# Fitting an antibody Fv to a RelE/ParE family toxin

How do you grip a surface where acidic and basic side chains sit beside hydrophobic ones and exposed backbone? A binder has to pair charges, replace hydrogen bonds to water and cover nonpolar patches all at once. That was the problem posed by this site on a type II toxin-antitoxin system RelE/ParE family toxin from Pseudomonadota. None of these binders was made or assayed; all structures and binding effects were predicted.

Target sequence: MPRVDLTHDADDDLEKIFDHLARFDAKNAAAKVREIHRELSVLAQSPMIGRPLSGDIRELLIGKRPHGYTARYRYTRGGIVLILSIRSQRQG

Starting Fv: VH: QVQLQQSGAELVKPGASVKLSCKASGYAFNYHRMHWVKQRPGQGLEWIGEILPLLDAANYNQIFEGKATLTVDKSSTTAYLQLSSLTSEDSAVYYCARTDVEEGHLDYWGQGTSVTVSS VL: DIVMTQSPSSLTVTAGEKVTMTCKSSQSLLNKDTGVNLLTWYQQIPGQPPKLLIYWASERHSGVPDRFTGSGSGTDFTLTISSVQAEDLAVYYCQNILSLPLTFGVGTKLELK

Predicted starting complex, target first:
Amino acid sequence: MPRVDLTHDADDDLEKIFDHLARFDAKNAAAKVREIHRELSVLAQSPMIGRPLSGDIRELLIGKRPHGYTARYRYTRGGIVLILSIRSQRQG
Amino acid sequence: QVQLQQSGAELVKPGASVKLSCKASGYAFNYHRMHWVKQRPGQGLEWIGEILPLLDAANYNQIFEGKATLTVDKSSTTAYLQLSSLTSEDSAVYYCARTDVEEGHLDYWGQGTSVTVSS
Amino acid sequence: DIVMTQSPSSLTVTAGEKVTMTCKSSQSLLNKDTGVNLLTWYQQIPGQPPKLLIYWASERHSGVPDRFTGSGSGTDFTLTISSVQAEDLAVYYCQNILSLPLTFGVGTKLELK
């Protein structure tokens, strides 16, 4: 069963998401980050569930627009789910 | 360059505990799993467990549950292996080793720490 | 747990000979999603830590001489040394990387006459 790991960039993305939301509601910010972690954990059992983008990069949708997020990840040849970025669905 | 520098040899009495360290440098410590491997004299390798520093999350080989505790100190980029209730069967060399995040194998190893349990 | 069985337990050969050793896993190590076998070989020279030799069953790690070849798939894997050198005196371990616990084989000891 593959493990789900975050890159430095993805960890930074989560930190930015938390900081942005916490300016308005710290309780909501923490809840949202927990939701993102929970959704990413699905990839441990189903690493190929995300929509293919280009090359070996896949996309997992978290939550509903416009308040959701998009995780881009690779399922590496070595069997690691590597989260590359986490972006708001509202941004271009 | 990646380096894993392990603490010095330990001579300890039965029933005691010992805490071994593995100081990492040259890479982003939080994002690579650290593994610990036991090797008794003249014997093979036994996988003890792994820890992901980012989440402070450890997985253990069940035969080491209750014996081994894996921790990290992110600020000093150091991983620790604590062994409790030492017996002569714990006399071994203990290695730390890092996972390559893309390829999944243990690409860098520490030099090993010898633990001798003697009355 | 995936059991890793290595054979033979030891080999004694003359320098320059071809050596073959095997590693069998109790379950397939093929990651069907990626097509690679998650089997790693390590070399341990006496008095030294293990050193990564072959990953994904057949890929040489950087700096590993061409005389080392990994092959096999599924449950049956082979490490071949085409012309053994004195510096190849070591114990060779295979390891399951597919699933926890990441079990090792007991090793094959290579000795020179």

H: and L: mark the binder's heavy and light chains, and residues without a prefix belong to the target. Numbering is sequential along each chain and follows no antibody scheme. Each step started from the best design so far, the incumbent, and was compared with it.

## Step 1: H:Y31->W

When H:Y31->W was applied, binding was predicted to weaken. In CDR-H1, the tyrosine had rested against T7, H8 and D11 and hydrogen-bonded to D11. Tryptophan is bulkier and lacks the hydroxyl, so it may have fitted poorly, but the variant could not be placed reliably on the target. Tyrosine stayed.

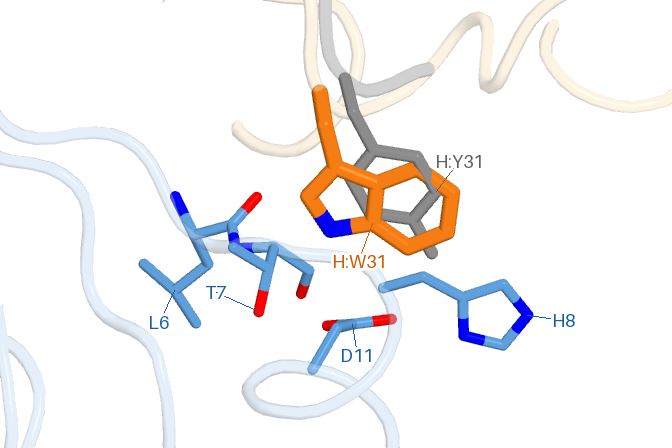
H:Y31->W beside L6, T7, H8 and D11, with the old side chain gray, the new one orange and target residues blue. Dashes in these pictures mark polar contacts in a single prediction; the text counts only contacts that most of the models share.

## Step 2: H:L54->V

H:L54->V greatly stabilized the modelled complex and gave a new incumbent. Leucine at this CDR-H2 position had touched only D11. Valine reached both L6 and D11, and neighbouring H:L55 also settled against L6. The shorter, beta-branched side chain probably let the loop sit closer to that target leucine.

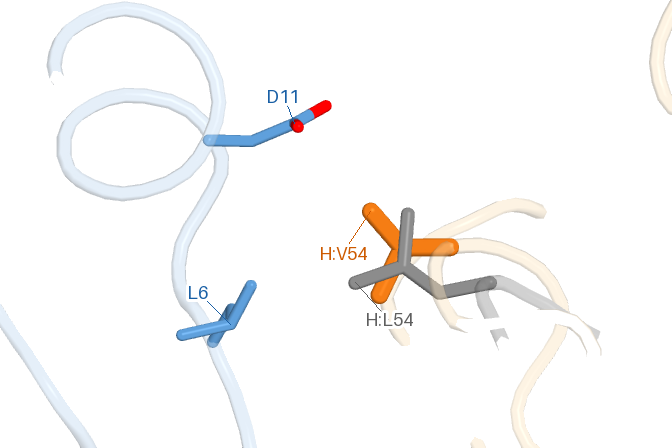
H:L54->V with target residues L6 and D11.

## Step 3: H:V54->S

The H:V54->S variant was predicted to perform far worse than the incumbent. Serine made no lasting contact where valine had met L6 and D11, and H:L55 lost L6 as well. Being small was apparently not enough without nonpolar surface to offer, and valine was retained.

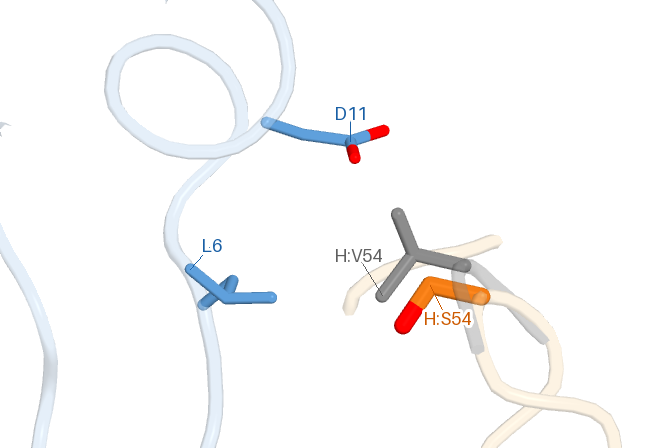
H:V54->S with target residues L6 and D11.

## Step 4: L:H61->Y

With L:H61->Y in the binder, predicted affinity held about level. Neither residue at this CDR-L2 position engaged the target consistently, which likely explained the indifference. Histidine stayed.

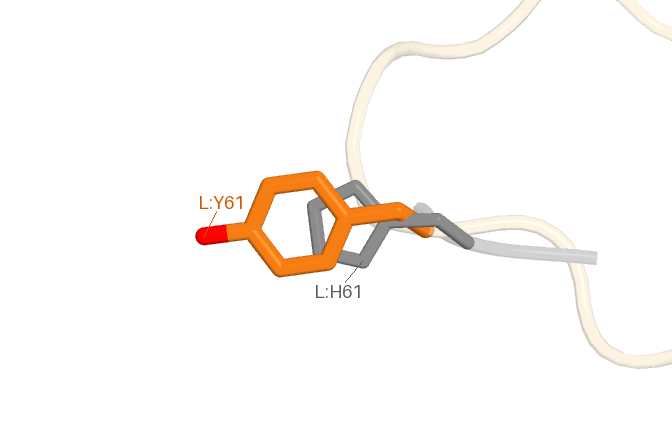
L:H61->Y, with no target residue near enough to draw.

## Step 5: H:Y31->M

The computed outcome of H:Y31->M was a large loss of binding, and it was discarded. Tyrosine's contacts with T7, H8 and D11 gave way to an uncertain binding geometry. Flexible methionine presumably could replace neither the flat ring nor the hydrogen bond donor.

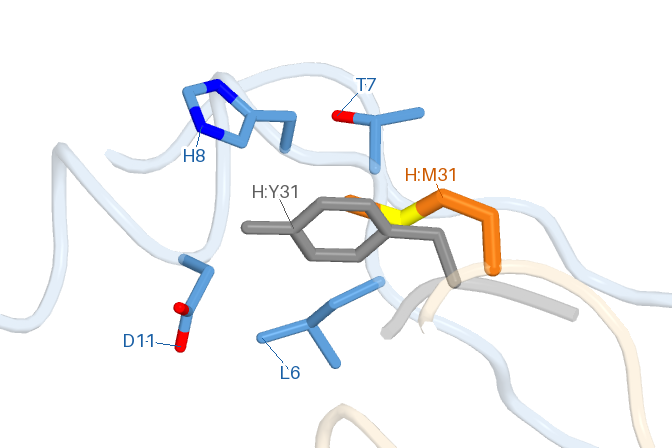
H:Y31->M near target residues L6, T7, H8 and D11.

## Step 6: H:A28->G and L:T34->I

The variant with H:A28->G and L:T34->I behaved as an improved binder in the model, and both replacements were carried forward. In CDR-L1, isoleucine gave up threonine's hydrogen bond to the R77 backbone but still lay against Y75 and R77. L:N31 gained packing on Y75, while H:L55 eased off L6 and L:W56 off G78.

Isoleucine may have better suited the Y75 ring and the aliphatic stem of R77. Neither alanine nor glycine at H:28 held a target contact, but glycine could have altered CDR-H1, so neither replacement could be credited alone.

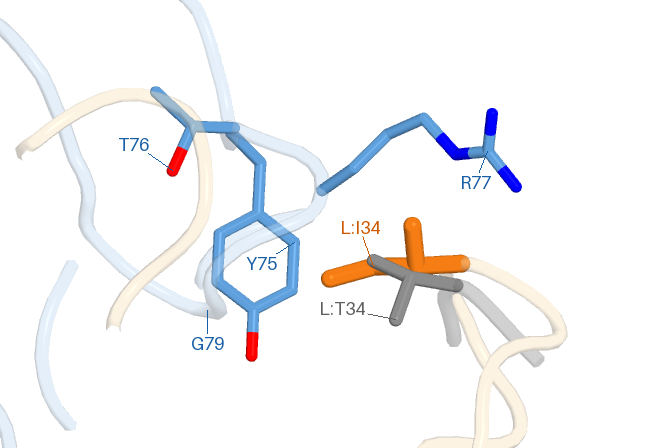
L:T34->I among target residues Y75, T76, R77 and G79.

## Step 7: H:L52->V and L:L100->I

Applying H:L52->V and L:L100->I was expected to weaken binding, and the pair was dropped. In CDR-H2, H:L52 had leaned on D5, which valine only grazed. In CDR-L3, either isomer at L:100 contacted R3. New packing of H:L55 on L6 and H:V101 on I80 did not compensate. Lost reach toward D5 was a plausible cause, though the replacements were not separated.

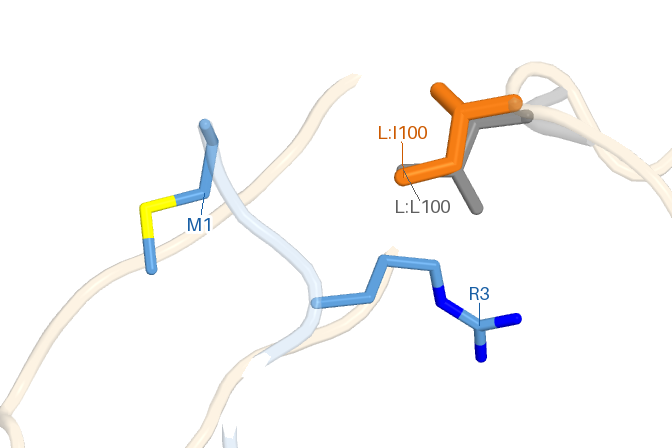
L:L100->I beside target residues M1 and R3.

## Step 8: H:G104->P

H:G104->P strongly destabilized the predicted complex, so glycine stayed. This CDR-H3 glycine had only brushed G78, whereas proline pressed against G78 and I80. H:E102 gained packing on T76 and L82 but lost its main-chain hydrogen bond with the G78 backbone, and L:N31 stopped packing on Y75. Proline's restricted backbone may have pulled the loop out of register, costing more than the added contacts returned.

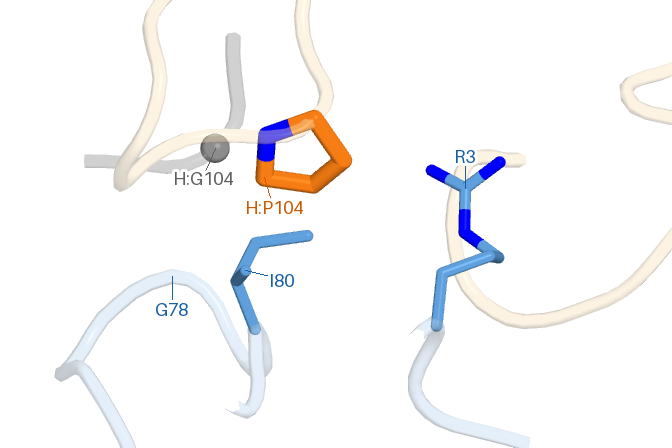
H:G104->P with target residues R3, G78 and I80.

## Step 9: H:V101->P

The H:V101->P variant performed better than the incumbent in the predictions and took its place. Proline preserved this CDR-H3 position's backbone hydrogen bond to T76 and shifted its packing from L82 to I80. H:E102 now covered L82, and H:E50 gained packing on R3. Here the ring plausibly steadied a loop shape that already suited the target's strands.

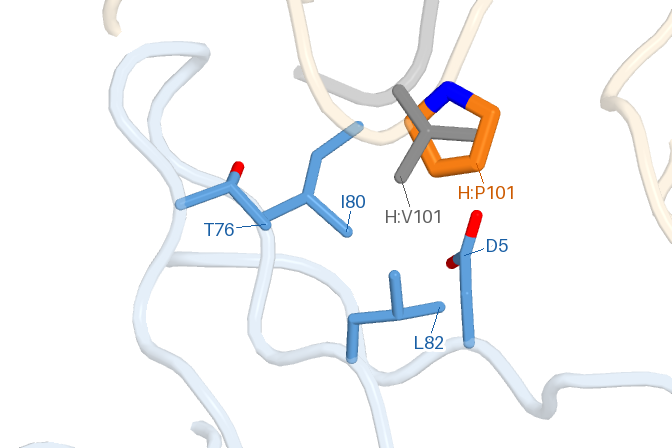
H:V101->P with target residues D5, T76, I80 and L82.

## Step 10: H:E103->Q

With H:E103->Q installed, computed affinity was essentially unchanged, and the incumbent stood. Glutamate and glutamine both merely skimmed G78, suggesting that this CDR-H3 charge contributed little.

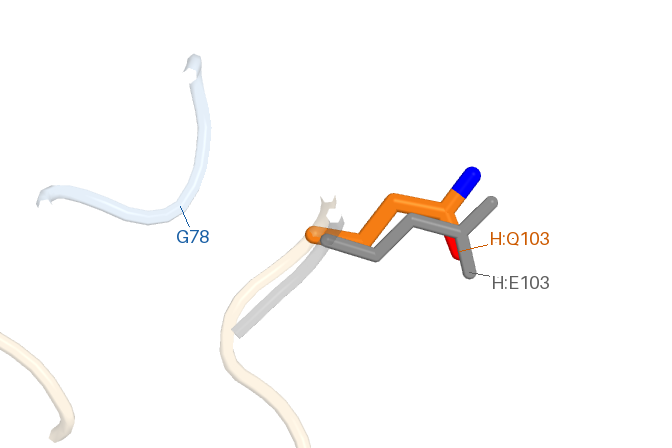
H:E103->Q next to target residue G78.

## Step 11: H:E102->N

The predicted result of H:E102->N was no real change in binding, and it was not adopted. Asparagine lost the salt bridge to R74 and the packing on L82 but maintained the backbone pairing with G78, while H:P101 picked up D5. The salt bridge may have barely repaid the cost of desolvating its charges, or the new contact may have offset the losses.

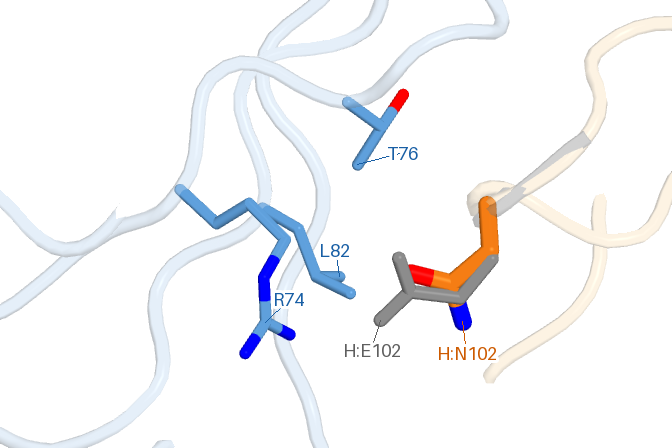
H:E102->N with target residues R74, T76 and L82.

## Step 12: H:E103->L

Variant H:E103->L was modelled as roughly equivalent to the incumbent, which remained. Leucine hardly reached G78, just like glutamate. With charged, polar and nonpolar residues faring alike, this side chain seemed peripheral.

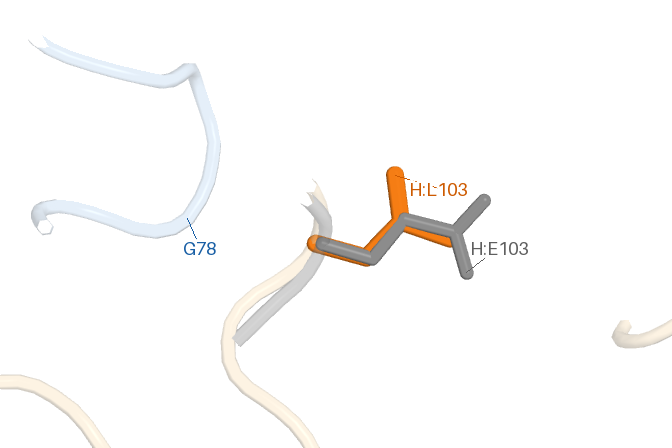
H:E103->L next to target residue G78.

## Step 13: H:Y31->L

When H:Y31->L was applied, predicted binding weakened sharply, and tyrosine was kept. No dependable bound arrangement emerged to compare with tyrosine's hold on T7, H8 and D11. As with methionine, hydrophobicity alone appeared insufficient at the start of this target helix.

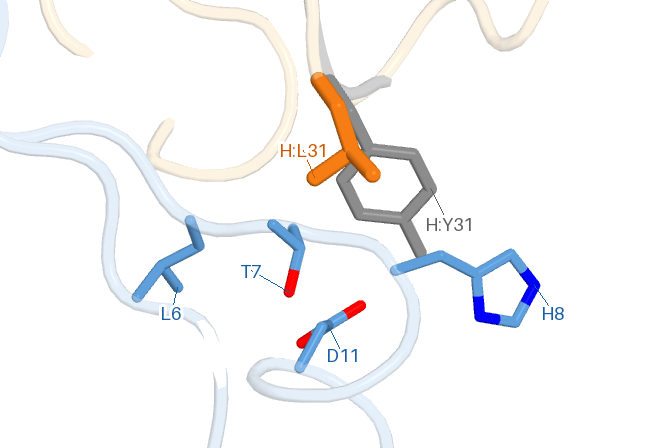
H:Y31->L laid onto the earlier design's pose, near L6, T7, H8 and D11.

## Step 14: H:L55->I

H:L55->I left the computed complex about as stable as before and was not kept. Leucine had made glancing contact with V4, L6 and H37, and isoleucine did so with L6 and H37. Contacts that light probably could not distinguish the isomers.

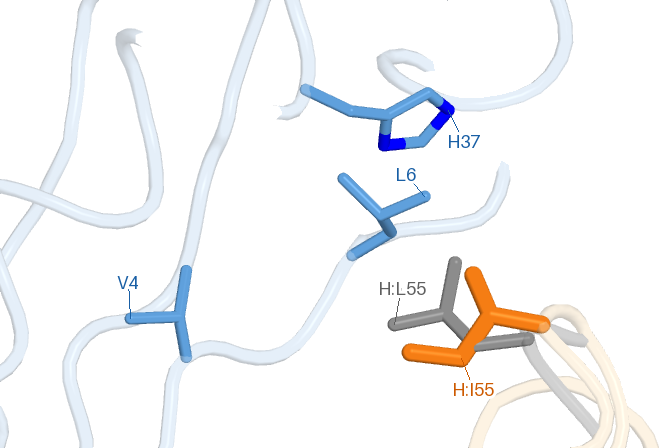
H:L55->I with target residues V4, L6 and H37.

## Step 15: H:Y31->L and H:E102->N

The variant combining H:Y31->L and H:E102->N was predicted to perform far worse than the incumbent and was set aside. Its placement was too uncertain to follow either the H:31 contacts around D11 or the H:102 contacts with R74, G78 and L82. Steps 11 and 13 had tried each replacement alone and pointed to the missing tyrosine as the likely cause.

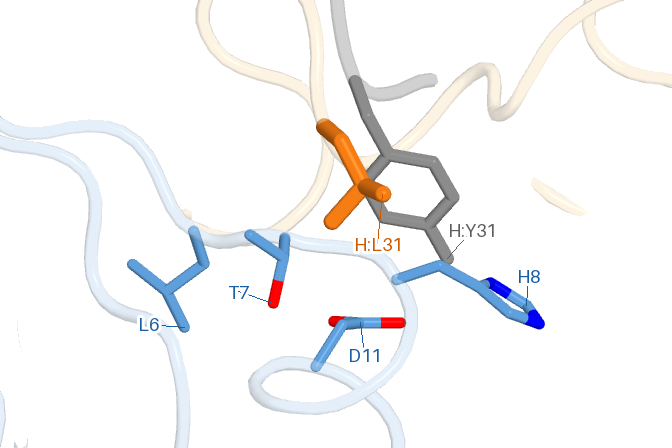
H:Y31->L with target residues L6, T7, H8 and D11.

## Step 16: H:R33->K

With H:R33->K in the binder, predicted affinity fell steeply, so arginine stayed. Despite the like charge of nearby R3, this CDR-H1 arginine had packed against R3 and D5, formed a salt bridge with D5 and hydrogen-bonded to the V4 backbone. The lysine variant yielded no trustworthy pose. Since the charge was conserved, the flat guanidinium group and its several donors were probably what mattered.

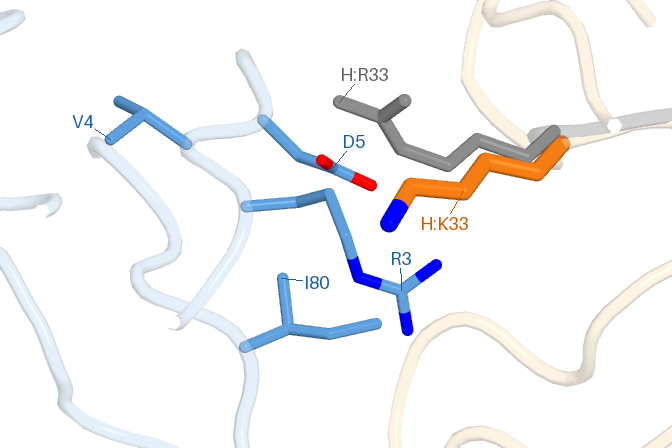
H:R33->K laid onto the earlier design's pose, near R3, V4, D5 and I80.

## Step 17: H:P101->E and L:I34->Q

The modelled outcome of H:P101->E with L:I34->Q was a large loss of binding, and neither was kept. Glutamate retained proline's contacts with T76 and I80 but brought negative charge against D5, and H:E102 lost L82. Glutamine still lay on Y75 and R77, adding T76 and a hydrogen bond to the Y75 backbone. Repulsion from D5 was a reasonable suspect, but the pairing left the cause unresolved.

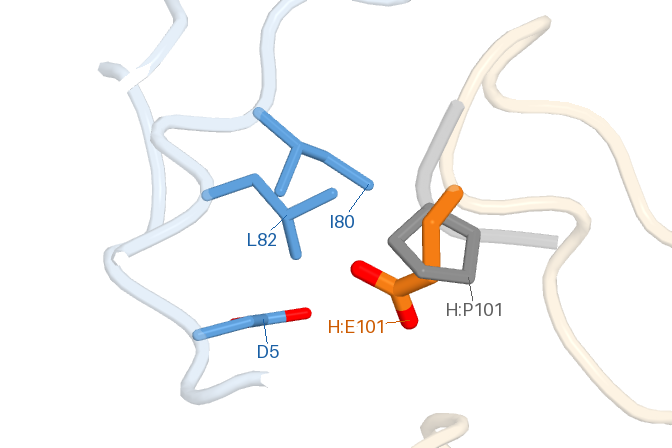
H:P101->E with target residues D5, I80 and L82.

## The best design and what the target favored

The incumbent from step 9 finished best. It carried H:A28->G, H:L54->V, H:V101->P and L:T34->I and was predicted to bind far better than the start, with a confidently modelled interface.

Final sequence: VH: QVQLQQSGAELVKPGASVKLSCKASGYGFNYHRMHWVKQRPGQGLEWIGEILPVLDAANYNQIFEGKATLTVDKSSTTAYLQLSSLTSEDSAVYYCARTDPEEGHLDYWGQGTSVTVSS VL: DIVMTQSPSSLTVTAGEKVTMTCKSSQSLLNKDIGVNLLTWYQQIPGQPPKLLIYWASERHSGVPDRFTGSGSGTDFTLTISSVQAEDLAVYYCQNILSLPLTFGVGTKLELK

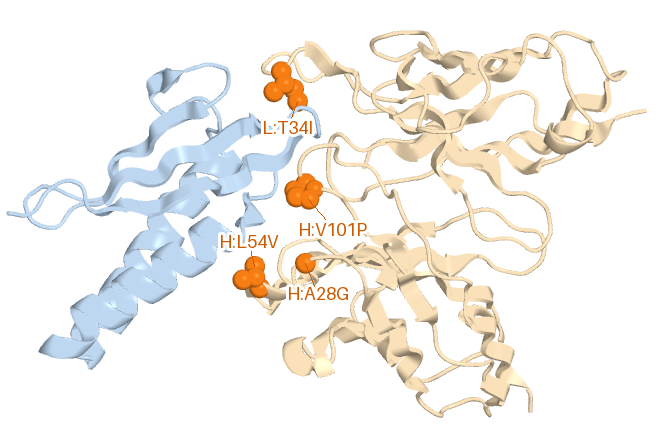
The whole final complex, with the target pale blue, the binder pale orange and side chains that differ from the start as orange spheres.

The predictions favored two specific CDR-H1 anchors: tyrosine at H:31 against T7, H8 and D11, and arginine at H:33 against R3, V4 and D5. Beside them, they preferred a compact hydrophobe, valine, at H:54 facing L6. In CDR-H3 they favored proline at H:101, glycine at H:104 and intact backbone hydrogen bonds to T76 and G78. Isoleucine at L:34 suited Y75 and R77, though it was introduced only together with H:A28->G. The salt bridge from H:E50 to R3 was present but never probed.

The replacements tried at H:55, H:102, H:103 and L:61 made little predicted difference on their own. The models argued against tryptophan, methionine or leucine at H:31, lysine at H:33, serine at H:54 and proline at H:104. Less certainly, because the evidence came from paired replacements, they also discouraged shortening H:L52 or placing an acid at H:101 beside D5.